The binder covered a broad surface of a cupin domain-containing protein from Staphylococcus, spanning a sheet of strands, the loops around it and a neighbouring helical patch. It was a 93-residue minibinder that met this surface with two helices, its own strands and its C-terminal tail.

Target sequence: MITLKRNHIENLCNSRKMLLTDLPLNYEDSNHILIKDDYELQNIASLLNVTVRDLFELPKVKKGVIKQESKNAYRRTSQRNNKDYYTYEHMVTVPEESNLMSLKVILHCQNENDIQLNDGHPSKELVYVTKGSIRVDWVESNDEKKTDILNVGDSLYIYPNTPHSFMSLENNSELLAFNY

Starting binder sequence: GSSDTKYYFLRITHIDKDGKIDTNDFIVEVDDPYMEQIFKQAVNEVREKFSDGSVDIELLEVEDLSPYKDVPKIDVEQAIGILQQILNHQGDI

Structure prediction before any mutation:
Amino acid sequence: MITLKRNHIENLCNSRKMLLTDLPLNYEDSNHILIKDDYELQNIASLLNVTVRDLFELPKVKKGVIKQESKNAYRRTSQRNNKDYYTYEHMVTVPEESNLMSLKVILHCQNENDIQLNDGHPSKELVYVTKGSIRVDWVESNDEKKTDILNVGDSLYIYPNTPHSFMSLENNSELLAFNY
Amino acid sequence: GSSDTKYYFLRITHIDKDGKIDTNDFIVEVDDPYMEQIFKQAVNEVREKFSDGSVDIELLEVEDLSPYKDVPKIDVEQAIGILQQILNHQGDI
């Protein structure tokens, strides 16, 4: 059994010129809607043309600050041609900021022959170099290949859908990457 | 009252196209039943989007934390944020 906030669902309906009665809903009480299972939840989301996540109203935040210790960070290491390429260490995150992904990135590629650009992504990306020096490679919209070098304290903005790669010019250079 | 804190063991496993496995384990502290629903729904969304197995979620409610003393503890808001980032930002950065 899943509980939704009636006012939140009503607001979603109103913004779509719909009424609560246009949805196949069951009410637990005057403030809450009771959904039997995930199938019904997906059906309601589809009828409103929203994601299932959008059906849940996040409560007003009562905490002023949330701290994550580095040892507790979500991490993964990507590979290219069976060699480590990046280690992503995620900065603290909250549900209200699900579209913001803030990373510490440790660069493992040190050989230009191993450079492999990504395909670009729809998110904007802001980069700040924190350790060592890096080489950035990217492809412009006219397919021209470009390269540049950044040192500690340098920053980049990468436009959406721009294929790119970071290579370390030293042992395990690091940068912060903010994708939003 | 019965507003006791719940704990979940959450394992997020990435399997890339080359077969590399990368696993993150968390103990998730949940003190609000409404946030618990949002958390479980985020888990369900990840399982559905990645039904091909490229991301796998193990979720287990736990009462005894002693087997998990070395597993990082996060609150439920952080866990939801991580799962939603996986949904929003899969792919190479």

Every structure, gain, loss and neutral result described here was computed, not measured. Each trial mutated the best binder so far, called the parent sequence. Binder residues are spelled out, while three-letter names denote the target's.

## Trial 1: positions 22 and 38

Aspartate 22 to serine changed a strand residue touching Arg76 and the Thr77 backbone; isoleucine 38 to tyrosine changed a first-helix residue resting on Phe56. The pair was predicted to be helpful and was carried forward. Serine preserved the old contacts, while tyrosine added Arg53 and Leu58, probably covering this largely nonpolar patch more fully.

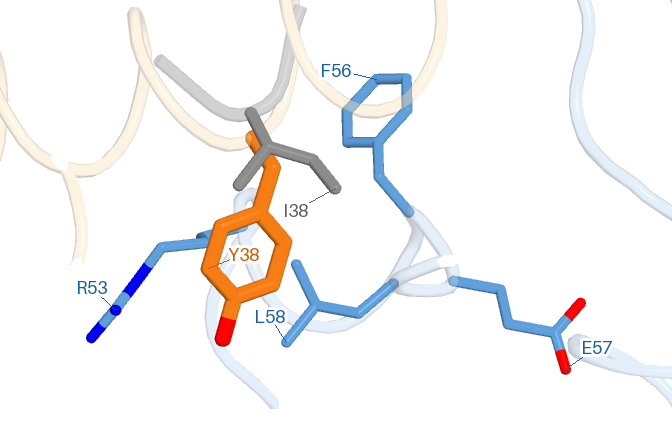
Isoleucine 38 (gray) to tyrosine (orange), with the target's Arg53, Phe56 and Leu58 in blue. Here and below, any dashes link polar atoms that lie close in one sampled model; the text follows the consensus of the predictions, so the two can differ.

## Trial 2: positions 16 and 38

Aspartate 16, a strand residue hydrogen-bonded to the Gln79 backbone, went to asparagine, and tyrosine 38, against Arg53, Phe56 and Leu58, to methionine. This design ranked lower. Asparagine lost the bond and methionine lost Arg53; either could explain the decline.

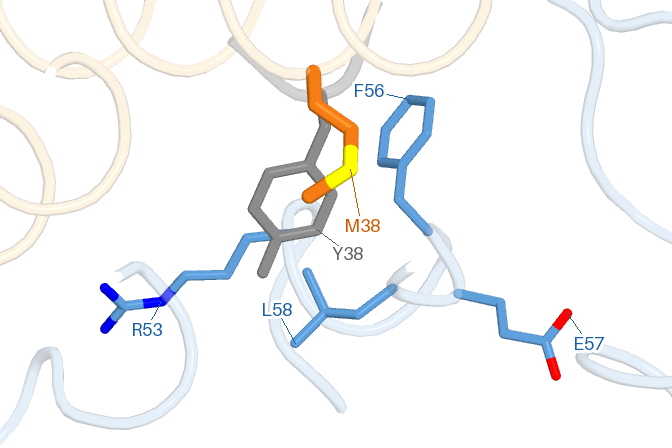
Tyrosine 38 to methionine, with Arg53, Phe56 and Leu58.

## Trial 3: positions 45 and 89

Glutamate 45 to threonine altered the first helix's salt bridge partner for Arg53. Histidine 89 to tryptophan replaced a second-helix residue touching Met101, Asn179 and the Asn99 backbone. The changes were predicted to be harmless but were not retained. Tryptophan's packing against Arg76, Tyr88, Met101 and Leu103 may have offset the lost polar bonds.

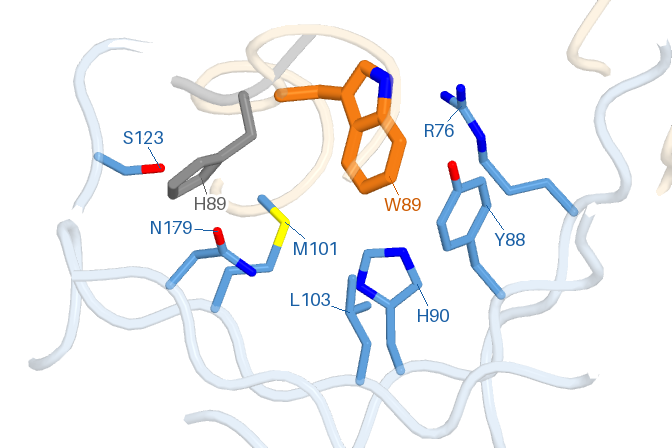
Histidine 89 to tryptophan, with Arg76, Tyr88, Met101 and Leu103.

## Trial 4: positions 14 and 37

Histidine 14, on a strand beside Arg76, became tyrosine, and helical glutamine 37, beside Phe56, became isoleucine. The ranking hardly moved, and the parent sequence stayed. Both replacements kept the same partners, apparently offering nothing extra.

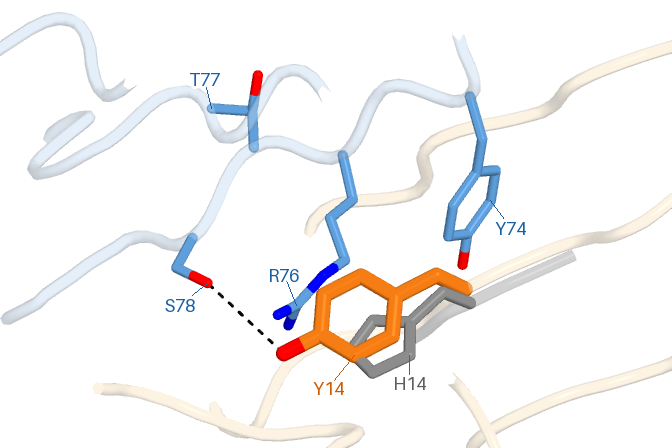
Histidine 14 to tyrosine, with Tyr74 and Arg76.

## Trial 5: positions 42 and 77

Alanine 42 to valine enlarged a residue just grazing Arg53; glutamate 77 to phenylalanine replaced one resting on Pro95. Predicted binding was about the same, so neither was kept. Valine reached Arg53 and phenylalanine spread over Pro59, Val61, Val94 and Pro95, though contacts with Ile66 and Met101 elsewhere were lost, perhaps cancelling any gain.

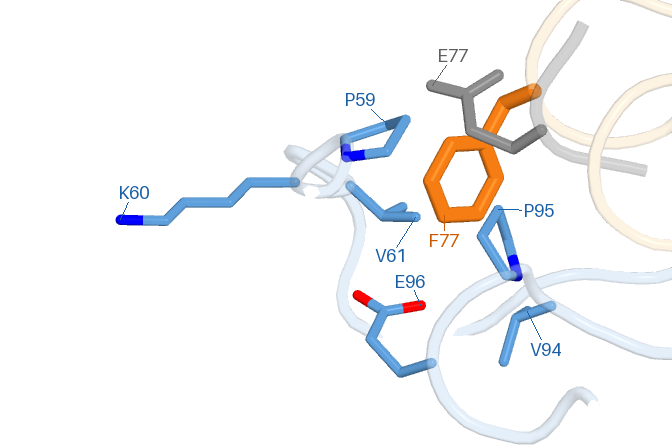
Glutamate 77 to phenylalanine, with Pro59, Val61, Val94 and Pro95.

## Trial 6: positions 14 and 85

Histidine 14, against Arg76, was changed to asparagine. So was glutamine 85, which reached from the second helix to Met101 and hydrogen-bonded to His90, Thr93 and the Leu100 backbone. The result ranked higher and became the parent sequence. Asparagine 14 added a hydrogen bond to Tyr74. Asparagine 85 gave up Thr93 but packed against His90 and kept its other bonds, suggesting that a shorter amide fitted well.

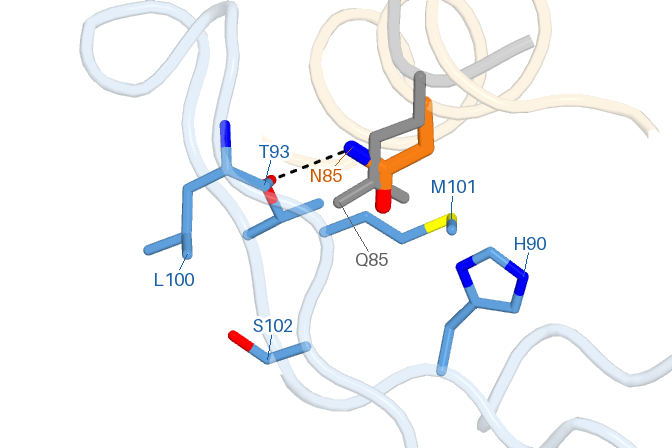
Glutamine 85 to asparagine, with His90, Thr93, Leu100 and Met101.

## Trial 7: positions 14 and 92

Asparagine 14, touching Tyr74 and Arg76, went to isoleucine, and the tail's aspartate 92, salt-bridged to Arg80, to glutamate. These mutations were expected to hurt. Isoleucine barely reached either partner, and the salt bridge disappeared, as did tail backbone bonds to Arg76 and Tyr88. The longer acid may have displaced the tail.

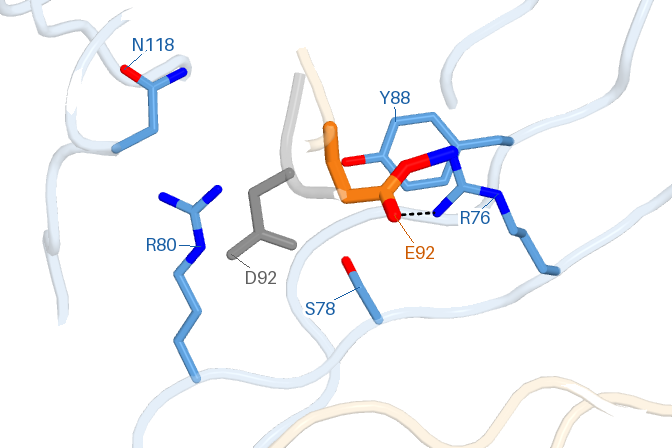
Aspartate 92 to glutamate, with Arg76, Arg80 and Tyr88.

## Trial 8: positions 22 and 89

Tyrosine replaced both serine 22, beside Arg76 and Thr77, and histidine 89, beside Asn99, Met101 and Asn179. The design was predicted to bind far worse. Tyrosine 89 kept its partners and added Ser123. Tyrosine 22 bonded to Gln79 but lost Arg76 and the Thr77 backbone bond, while aspartates 16 and 18 lost Gln79. Bulk at position 22 was therefore the likelier cause.

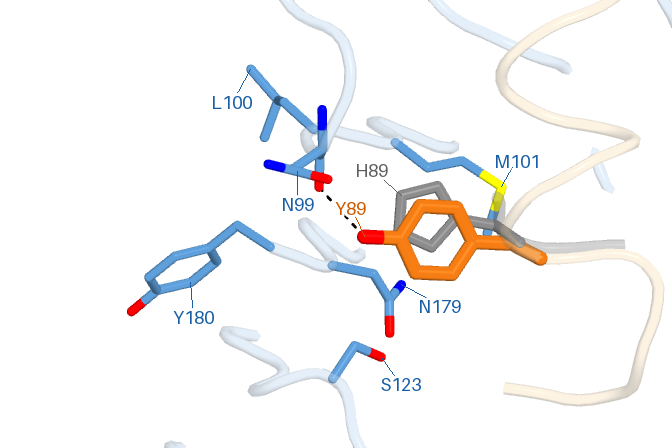
Histidine 89 to tyrosine, with Asn99, Met101, Ser123 and Asn179.

## Trial 9: positions 14 and 18

Asparagine 14 to histidine restored the original residue near Tyr74 and Arg76. Aspartate 18 to serine altered a loop residue touching Gln79 and bonded to the Asn81 and Asn82 backbones. The pair was predicted to be neutral and was set aside. Serine traded those bonds for one to Gln79, and histidine lost Tyr74. This hinted that position 85 mattered more in trial 6.

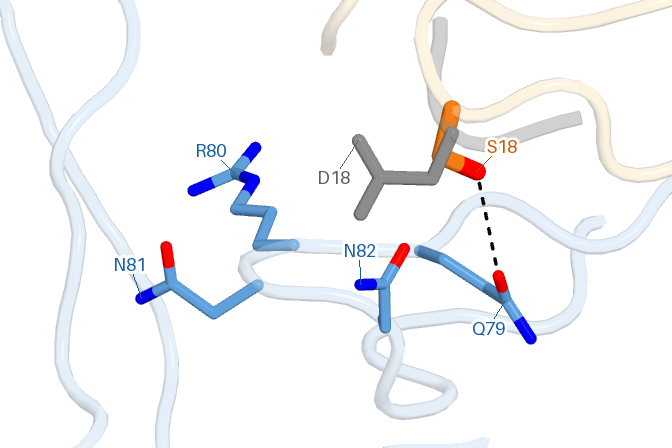
Aspartate 18 to serine, with Gln79, Asn81 and Asn82.

## Trial 10: positions 16 and 77

Aspartate 16, touching Ser78 and the Gln79 backbone, became histidine, and glutamate 77, on Pro95, became leucine. A lower ranking followed. Leucine kept Pro95 and histidine kept the backbone bond, but Ser78 was lost, as was aspartate 18's packing on Gln79. These modest shifts did not clearly explain the result.

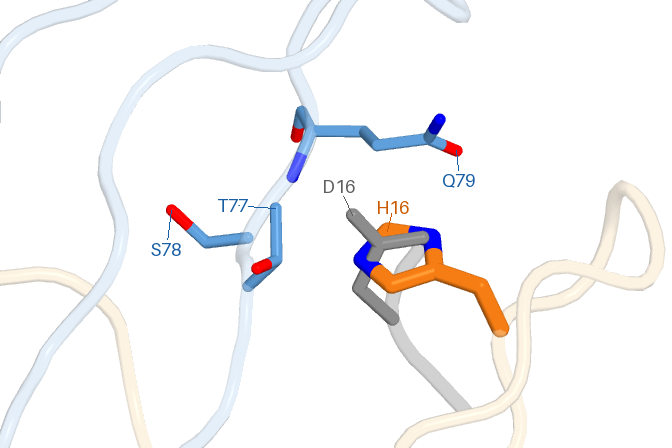
Aspartate 16 to histidine, with Ser78 and Gln79.

## Trial 11: positions 85 and 89

Asparagine 85, bonded to His90 and the Leu100 backbone, and histidine 89, bonded to the Asn99 backbone, both became phenylalanine. This was predicted to be harmful. Both rings packed against Met101, but neither could form those hydrogen bonds, probably leaving polar target groups unsatisfied.

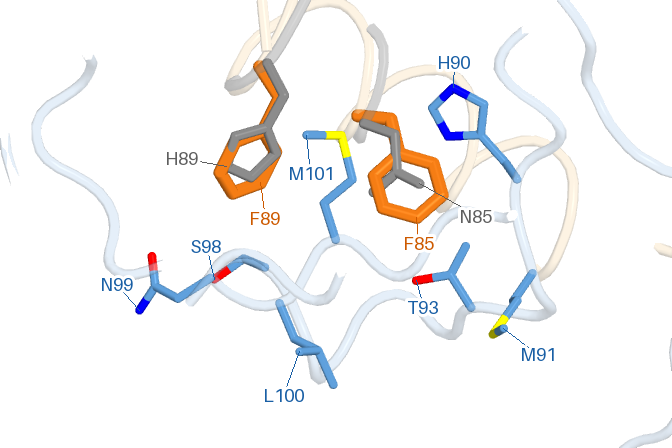
Asparagine 85 and histidine 89 to phenylalanine, with His90, Asn99, Leu100 and Met101.

## Trial 12: positions 45 and 87

Glutamate 45 to aspartate shortened the acid paired with Arg53; leucine 87 to proline changed a second-helix residue that scarcely touched it. The design ranked lower. The salt bridge survived and proline met Arg76 and Met101, but asparagine 85 lost its His90 bond. Proline, lacking a backbone NH, may have distorted the helix.

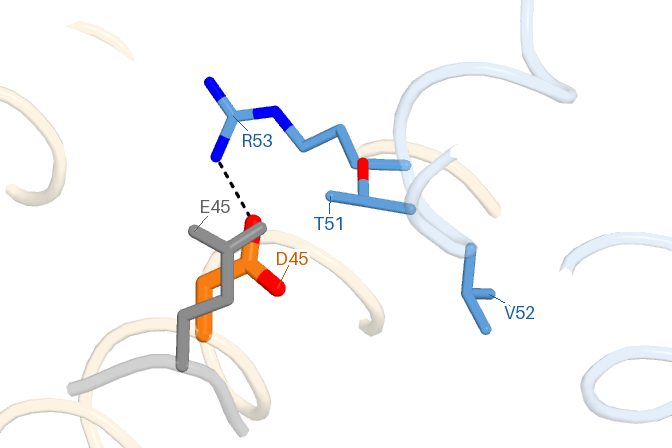
Glutamate 45 to aspartate, with Arg53.

## Trial 13: positions 38 and 77

Tyrosine 38, against Arg53, Phe56 and Leu58, went to phenylalanine, and glutamate 77, against Pro95, to glycine. The mutations were predicted to be harmless, and the parent sequence stood. Phenylalanine kept all three partners, suggesting that the ring mattered more than the hydroxyl. Glycine nearly lost Pro95, at no apparent cost.

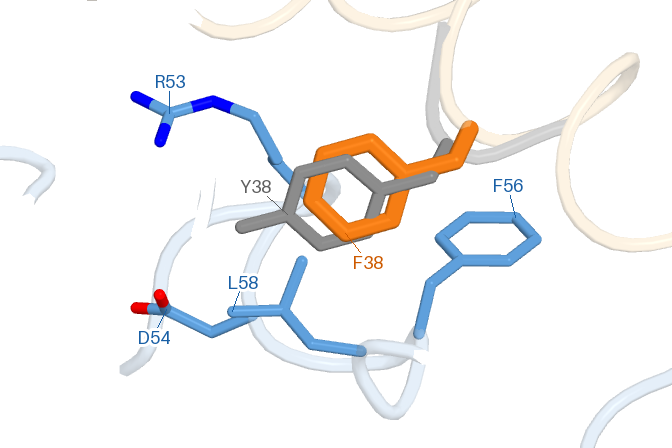
Tyrosine 38 to phenylalanine, with Arg53, Phe56 and Leu58.

## Trial 14: positions 16 and 24

Aspartate 16 to asparagine revisited the contact with Ser78 and Gln79. Asparagine 24 to glycine changed a strand residue touching Tyr74 and bonded to the Arg75 backbone. Predicted binding was much worse. Asparagine 16 still bonded to Gln79, but glycine made no lasting contact, and aspartate 18 lost its partners. Removing an anchor and making the strand more flexible probably loosened this whole edge.

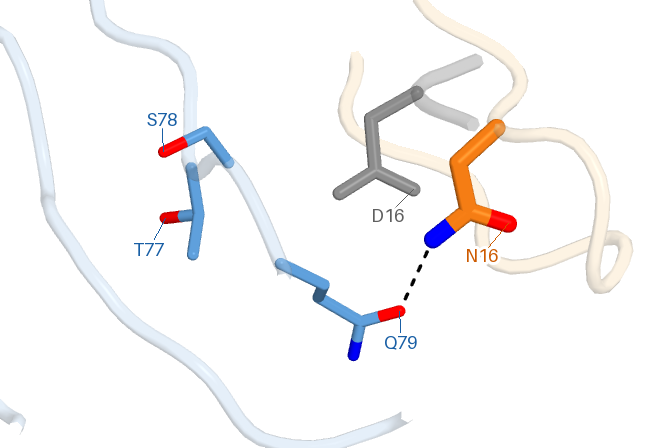
Aspartate 16 to asparagine, with Ser78 and Gln79.

## Trial 15: positions 78 and 93

Glutamine 78, on the second helix against Ile66, became arginine. Terminal isoleucine 93, packed on Tyr88, Met101 and Leu103 with backbone bonds to Tyr88, Asn118 and His164, became leucine. The pair was expected to help and entered the parent sequence. Arginine kept Ile66 and formed hydrogen bonds with Thr93. Leucine exchanged Leu103 for His121 and retained only the Asn118 bond. Arginine's reach or leucine's shape could have supplied the gain.

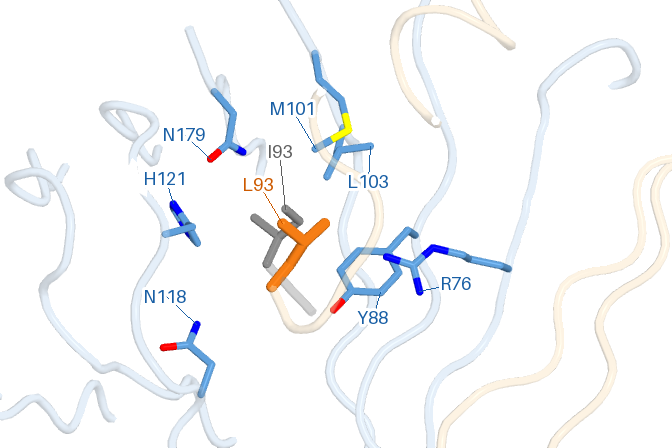
Isoleucine 93 to leucine, with Tyr88, Met101, Leu103, Asn118 and His121.

## Trial 16: positions 22 and 84

Serine 22, beside Arg76 and Thr77, went to glutamine. Glutamine 84, touching Ser98 and bonded to Arg53 and the Pro95 backbone, went to methionine. The design was predicted to bind worse. Methionine packed on Arg53 and Ser98 without either hydrogen bond. Glutamine 22 lost Arg76 and, as with tyrosine there, aspartates 16 and 18 lost Gln79, again suggesting limited room.

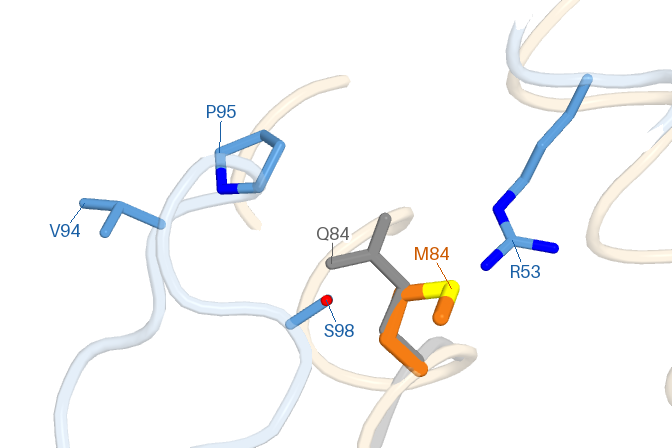
Glutamine 84 to methionine, with Arg53, Pro95 and Ser98.

## What the predictions favored

The best design came from trial 15 and ranked far higher than the start, with a confidently predicted interface. It carried asparagine 14, serine 22, tyrosine 38, arginine 78, asparagine 85 and leucine 93.

Final binder sequence: GSSDTKYYFLRITNIDKDGKISTNDFIVEVDDPYMEQYFKQAVNEVREKFSDGSVDIELLEVEDLSPYKDVPKIDVERAIGILQNILNHQGDL

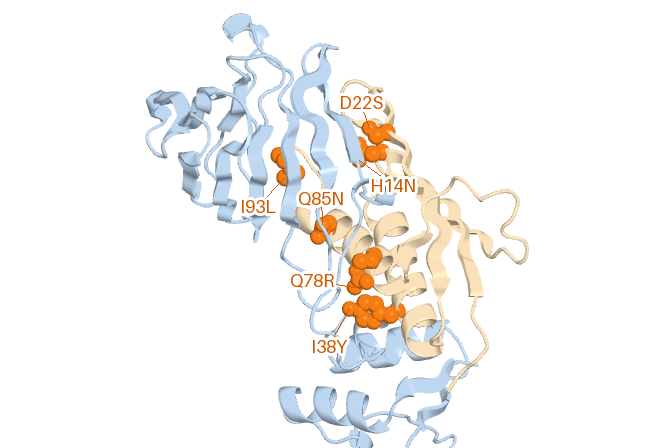
The final complex, with the target pale blue, the binder pale orange and the mutated side chains as orange spheres.

Because mutations came in pairs, individual preferences remained inferences. Along the target strand from Tyr74 to Gln79, the predictions favored compact polar side chains: aspartate 16, serine 22 and asparagine 24. The patch of Arg53, Phe56 and Leu58 suited an aromatic ring at binder position 38. The second helix did best with hydrogen-bonding residues at 78, 84, 85 and 89, and the tail with aspartate 92 facing Arg80 and leucine 93 against Tyr88 and Met101.

The predictions disfavored bulk at 22, glycine at 24, proline at 87, a longer acid at 92, and exchanging the second helix's hydrogen bonds to His90, Asn99 and Leu100 for nonpolar packing alone.